Interviewer: The target is an ArsR family transcriptional regulator from Thalassospira: MMENDIFKALADPTRRTIFEKLASSQSMNASALRDGMSISQPAMSQHLAVLRQAKLVDEERQGRFVHYRVNPDGLALIVQWVARYSTTFWPDRIDALRQTLKEMDQ

The starting nanobody, numbered sequentially like the target, is: EVQLVESGGGLVQPGGSLRLSCAASGFTFALFVMSWVRQAPGKGLEWIGEIFLNGEANYNPSLKSLVTISRDNSKNTLYLQMNSLRAEDTATYYCTAELFPLLSARPGKRYWGQGTTVTVSS

Predicted starting complex, target first:
Amino acid sequence: MMENDIFKALADPTRRTIFEKLASSQSMNASALRDGMSISQPAMSQHLAVLRQAKLVDEERQGRFVHYRVNPDGLALIVQWVARYSTTFWPDRIDALRQTLKEMDQ
Amino acid sequence: EVQLVESGGGLVQPGGSLRLSCAASGFTFALFVMSWVRQAPGKGLEWIGEIFLNGEANYNPSLKSLVTISRDNSKNTLYLQMNSLRAEDTATYYCTAELFPLLSARPGKRYWGQGTTVTVSS
């Protein structure tokens, strides 16, 4: 089941950080992804392989560089999975948002 | 770079309707929880509502009958439909984005637009 592969791939905090960087951008090469992270290039390559195998990211070679982005097919699976857990996973979501807004009202 | 640009504000008469848009770029829009927040002149920030990845929306109970939030992931656009507008709805309206928390290694990063101003006056 592809859902199990998604869970396994995103169980690691480092892989969630990598995925968050890609989701918060259009695409990035491995060097840019490593920026600000204390991991080796072989470790980054290993993490990216896990994400790619789970179909969460794609790679595209552009000359001498490889760029990574969120995989559109994996995106659909993530959205479907999240839909089953959205508001039921976020008790007090409204209260949390209101508290954040109060803190910004300084 | 994450960008959120609100549009559609302006002058509208009491009882009127208005639809605001928020154009998003620089991130994977479909994975973000989107929200609308407003600030009336001289007042604090007021949460209007949020819309999840699947299109389910939660609203501020005091505004629920007056607003509808929708999103179009294919256009990277968030919408706010407002009906039966009143003078107290005069405010700057902000679009915000947050990566769905189960996908983030850290909580709390929220991106904001610059806002669009709505004035309800006869």

Designer: All structures and binding effects here are model predictions, and experiments might show otherwise.

Interviewer: Tell me whether L99P/L103F gains or loses affinity.

Designer: It loses a great deal of predicted affinity. In the parent sequence, CDR3 residues Leu99 and Leu103 rest against target Glu20 and Ile78, respectively. The variant has no reliably modelled placement. Proline may distort the loop, but this design alone cannot separate the mutations.

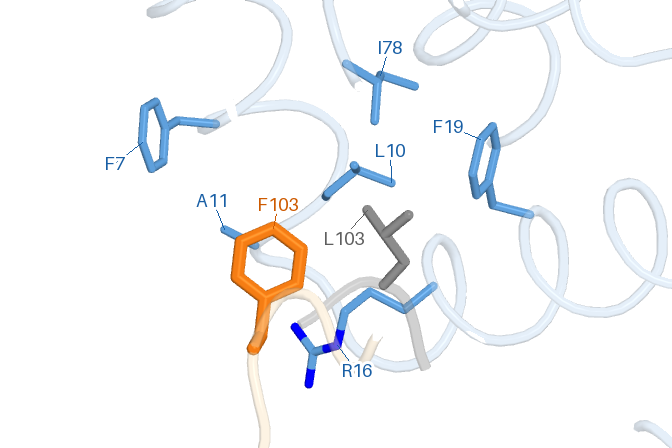
L103F overlaid on the parent's pose near target Phe19 and Ile78, with the old side chain gray, the new orange and target residues blue. These views use one predicted model apiece and draw its polar contacts as dashes; the discussion ignores those that don't recur across predictions.

Interviewer: Would F52Y/N54V/L103A be preferred over the parent sequence?

Designer: No, the parent is predicted to bind far better. Its Phe52, Asn54 and Leu103 meet target Trp90, Ala83 and Ile78, respectively. Alanine may leave a gap beside Ile78, though the variant's contacts are uncertain and any of the mutations could contribute.

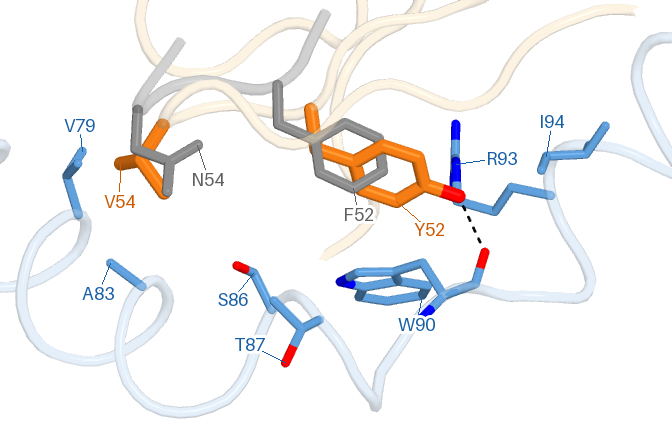
N54V and F52Y near target Ala83, Ser86 and Trp90.

Interviewer: True or false: N54V/L102Y binds less tightly than the parent sequence.

Designer: True, much less tightly in the prediction. Binder Asn54 originally touches target Ala83, and Leu102 lies against target Trp81. Branched valine or bulky tyrosine may fit poorly, but there is no dependable arrangement to show which.

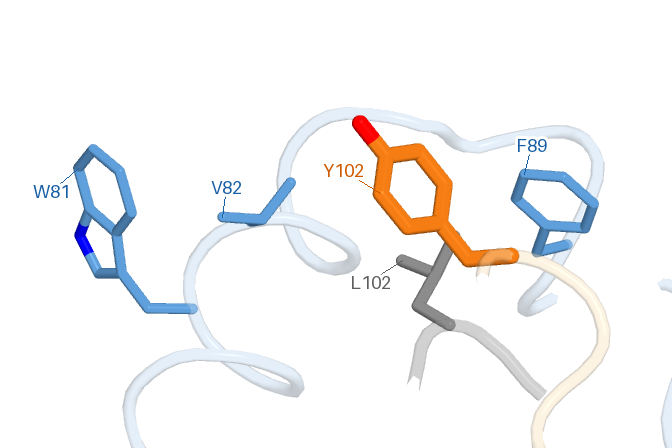
L102Y beside target Trp81, Val82 and Phe89.

Interviewer: Does T28S/L102S gain or lose affinity?

Designer: Predicted affinity falls sharply. Thr28 in CDR1 hydrogen-bonds to the backbone of target Ala23 and nestles against Ala23 and Leu75, while binder Leu102 meets target Trp81. The new geometry is unresolved, but both serines remove nonpolar surface, plausibly weakening that packing.

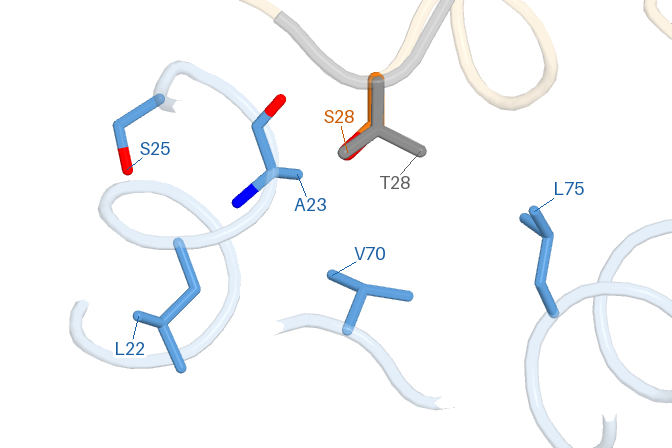
T28S overlaid on the parent's pose near target Ala23, Val70 and Leu75.

Interviewer: Would F27G/F32L engage the target better?

Designer: No, the parent sequence is expected to bind far better. Both of these CDR1 phenylalanines lean on target Ser24. Removing the rings may strip that cover and loosen the loop, although the variant cannot be placed with confidence.

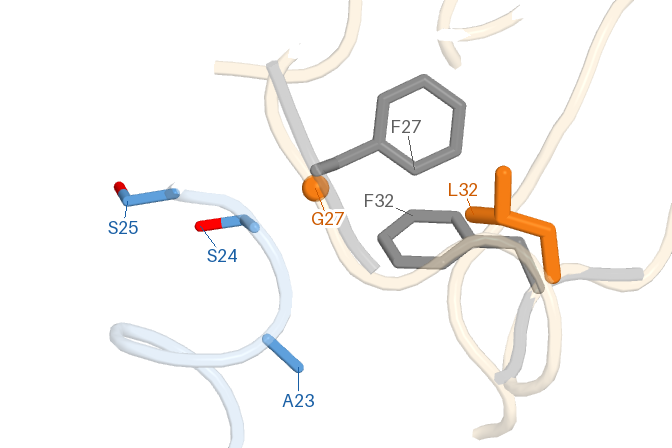
F27G and F32L beside target Ala23, Ser24 and Ser25.

Interviewer: True or false: A30L/F100V/S104L binds less tightly.

Designer: True, its computed binding is weaker. In the parent, Ala30 touches target Leu75, Phe100 sits against target Val82 and Trp90, and Ser104 hydrogen-bonds to target Glu20. Leucine's side chain cannot make that bond, and valine has less reach than phenylalanine. Either could matter, but the new contacts are unclear.

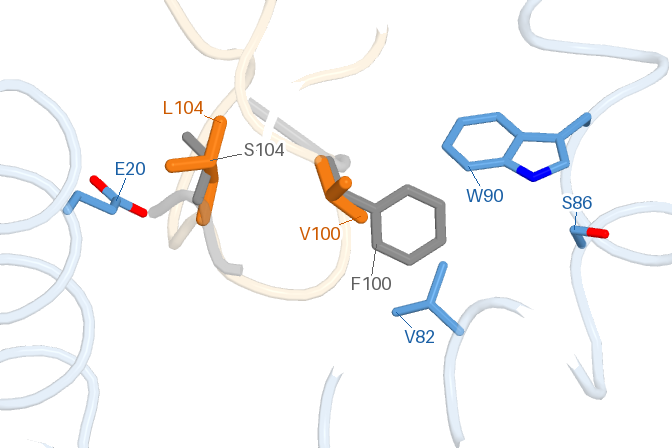
F100V and S104L with target Glu20, Val82 and Trp90.

Interviewer: Tell me whether L103F alone gains or loses affinity.

Designer: It gains predicted affinity and becomes the parent sequence. Where leucine met target Ile78, Phe103 reaches Leu10, Phe19, Ile78 and Trp81, suggesting that the ring fills a hydrophobic pocket more completely. Binder Phe32 also picks up target Ala23 and Leu53 picks up Val79, while Ala30 eases off Leu75. This points to L99P as the liability in the first design.

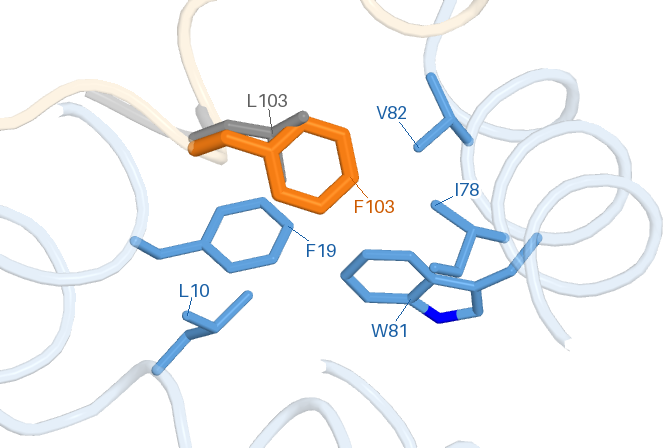
L103F among target Leu10, Phe19, Ile78 and Trp81.

Interviewer: Would adding A30L be preferred?

Designer: No, the parent sequence is modelled to bind better. Binder Ala30 only grazes target Leu75 and Val79. Leucine settles against both, and binder Val2 gains target Ser24, so the contacts do not explain the loss.

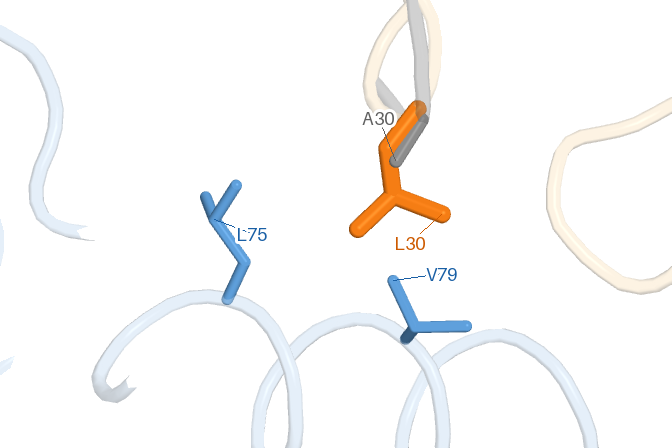
A30L beside target Leu75 and Val79.

Interviewer: True or false: L53A/E56D binds less tightly.

Designer: True, by a wide predicted margin. In CDR2, Leu53 covers target Val79 and Val82, and Glu56 hydrogen-bonds to target Thr87. Both replacements are shorter and may fail to reach those partners, though no trustworthy arrangement emerges.

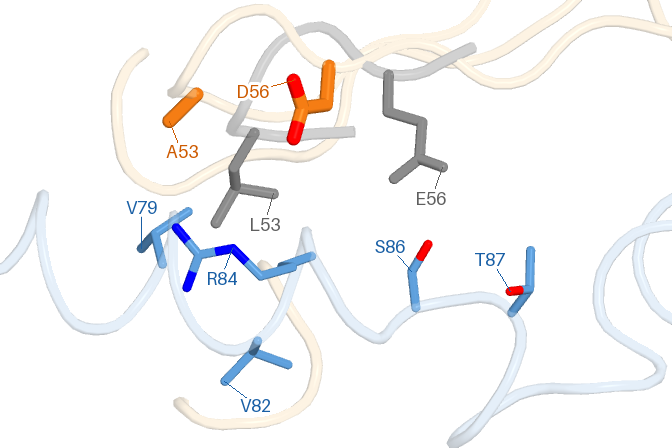
L53A and E56D near target Val79, Val82 and Thr87.

Interviewer: Does G26N/E98Q/L102I gain or lose affinity?

Designer: It gains in the prediction, and all three mutations carry forward. Binder Leu102, by now only brushing target Arg16, becomes an isoleucine seated against Trp81 and Phe89, whose rings suit a nonpolar side chain. Binder Asn26 rests on target Gln26, which glycine hardly reached. Binder Glu98 had no stable partner, and Gln98 just skims target Trp90. Elsewhere, binder Glu50 and the Ser104 backbone gain hydrogen bonds to target Trp90 and Arg16, respectively, while Phe32 leaves Ser24. No single mutation can take the credit.

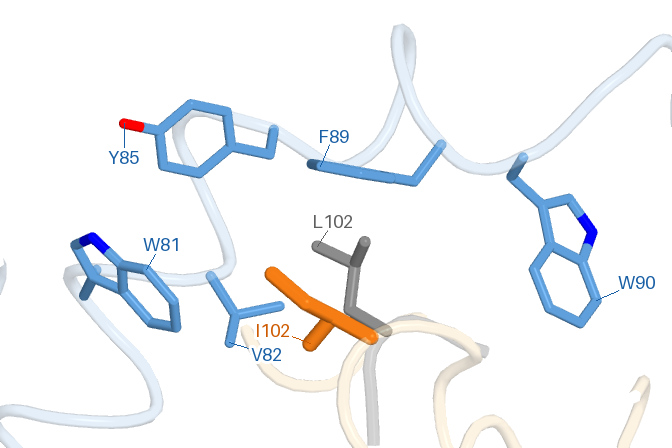
L102I near target Trp81, Tyr85 and Phe89.

Interviewer: Would T28L/N58S/P101M be preferred over this parent sequence?

Designer: No, predicted binding strongly favors the parent. Its Thr28 fits among target Ala23, Val70 and Leu75, while Asn58 meets target Arg93 and Pro101 meets Trp90. Leucine might crowd the threonine's site, and losing proline might loosen CDR3, but the variant's position is too uncertain to tell.

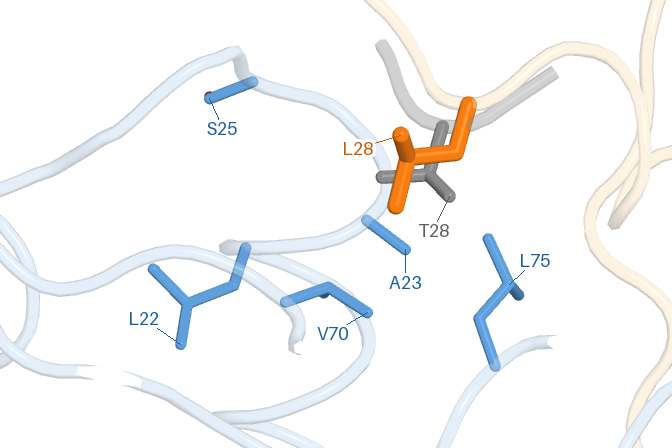
T28L near target Ala23, Val70 and Leu75.

Interviewer: True or false: F52N/R106G binds less tightly.

Designer: False; it is predicted to bind more tightly and becomes the parent sequence. Binder Phe52 lay against target Ser86 and Trp90, whereas Asn52 only brushes Ser86. Binder position 106 has no lasting contact before or after. Framework Trp47 gains target Leu101, and binder Glu50 loses its bond to Trp90. These contacts offer no clear explanation for the gain.

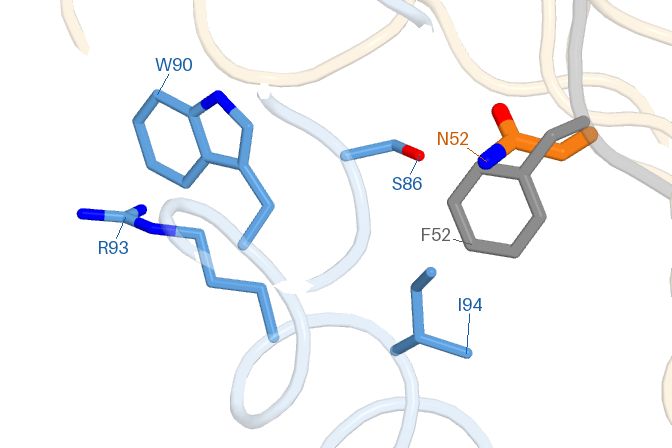
F52N near target Ser86, Trp90 and Arg93.

Interviewer: Tell me whether F100V/I102L gains or loses affinity.

Designer: Its computed affinity drops steeply. Binder Val100 keeps the phenylalanine's partners, target Val82 and Trp90, but Leu102 trades target Trp81 and Phe89 for glancing contacts with Arg16, Glu20 and Val82. Binder Trp47 and Ala105 also lose target Leu101 and Pro13, though Leu53 gains Val79. Both size at 100 and branching at 102 may matter for seating CDR3.

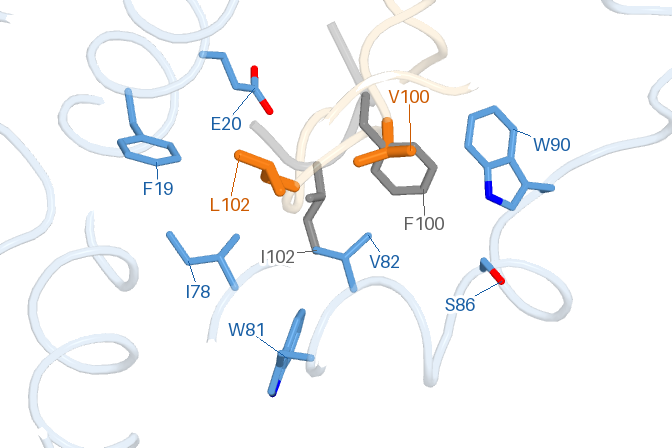
I102L and F100V with target Trp81, Val82 and Trp90.

Interviewer: Would T28W/L99N engage the target better?

Designer: No, the parent sequence is expected to bind much better. Its Thr28 adjoins target Ala23, Val70 and Leu75, and Leu99 lies along target Glu20 and Ala23. Tryptophan may be too large and asparagine too polar, though the model settles on no clear binding mode.

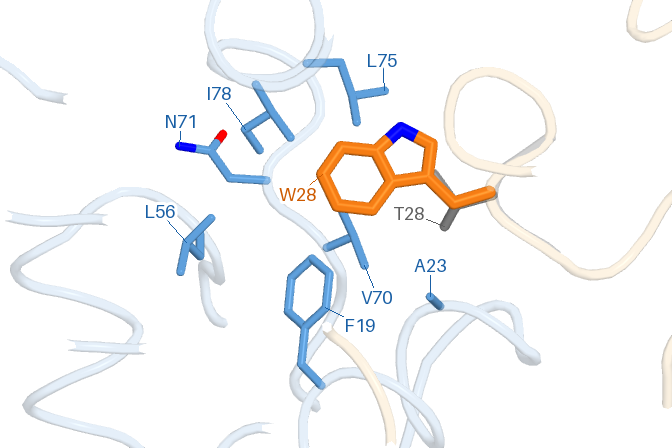
T28W overlaid on the parent's pose near target Ala23, Val70 and Leu75.

Interviewer: True or false: T28Q/F103Y/S104Q binds less tightly.

Designer: True, far less tightly as modelled. Binder Gln28 keeps the backbone bond to target Ala23 and adds a hydrogen bond to the Ser25 backbone, but gives up Val70 and Leu75. Binder Tyr103 loses the pocket packing, perhaps because its hydroxyl is costly to bury. Binder Gln104 loses the hydrogen bonds to target Arg16 and Glu20. All three could contribute.

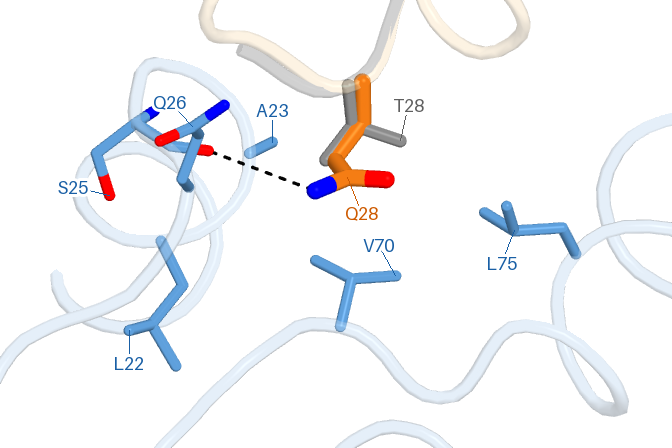
T28Q near target Ala23, Ser25, Val70 and Leu75.

Interviewer: Does F32Y gain or lose affinity?

Designer: It loses predicted affinity. Binder Phe32 contacts target Ala23 and Ser24. Tyrosine keeps Ala23 and hydrogen-bonds to its backbone but loses Ser24, while framework Leu45 gains target Leu101. The new bond may not repay the lost packing and the cost of taking the hydroxyl out of water.

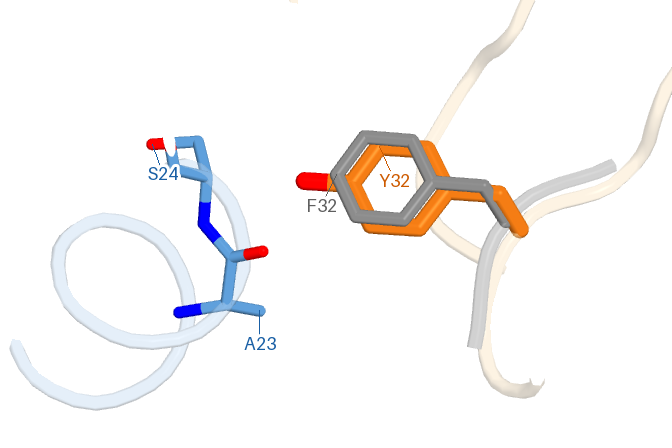
F32Y beside target Ala23 and Ser24.

Interviewer: Which design is best overall?

Designer: The one carrying G26N/F52N/E98Q/L102I/L103F/R106G, with a confidently modelled interface and far better predicted binding than the start: EVQLVESGGGLVQPGGSLRLSCAASNFTFALFVMSWVRQAPGKGLEWIGEINLNGEANYNPSLKSLVTISRDNSKNTLYLQMNSLRAEDTATYYCTAQLFPIFSAGPGKRYWGQGTTVTVSS

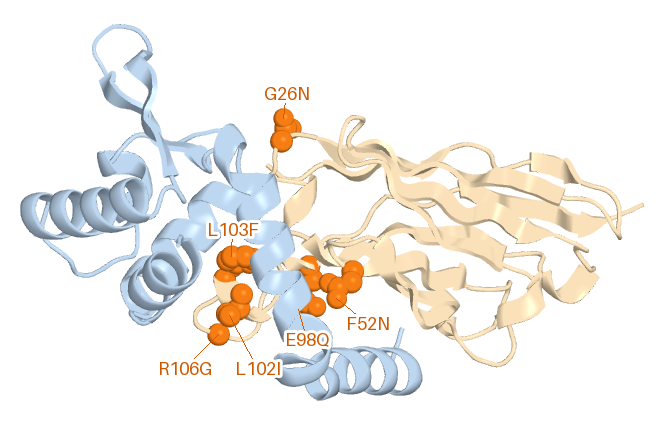
The final complex, with the target pale blue, the binder pale orange and side chains that differ from the start as orange spheres.

Interviewer: What does this target want from a binder?

Designer: The predictions favor a hydrophobic CDR3 fitted against the target's helices. The clearest case is Phe103, in the pocket formed by target Leu10, Phe19, Ile78, Trp81 and Val82. With evidence only from combined mutations, they also favor Ile102 against target Trp81 and Phe89, aromatic Phe100 against Val82 and Trp90, Leu99 beside Ala23, and small, polar Ser104 bonding to Glu20.

In CDR1, they favor compact Thr28, small Ala30 and phenylalanines at 27 and 32, around target Ala23, Ser24 and Leu75. Binder Leu53 covers target Val82, and nonpolar framework residues meet target Leu101 and Met104.

They disfavor leucine at binder position 30, tyrosine at 32 and probably proline at 99. More tentatively, they disfavor larger residues at 28 or 104 and alanine or tyrosine at 103. An added contact or hydrogen bond does not by itself ensure tighter predicted binding.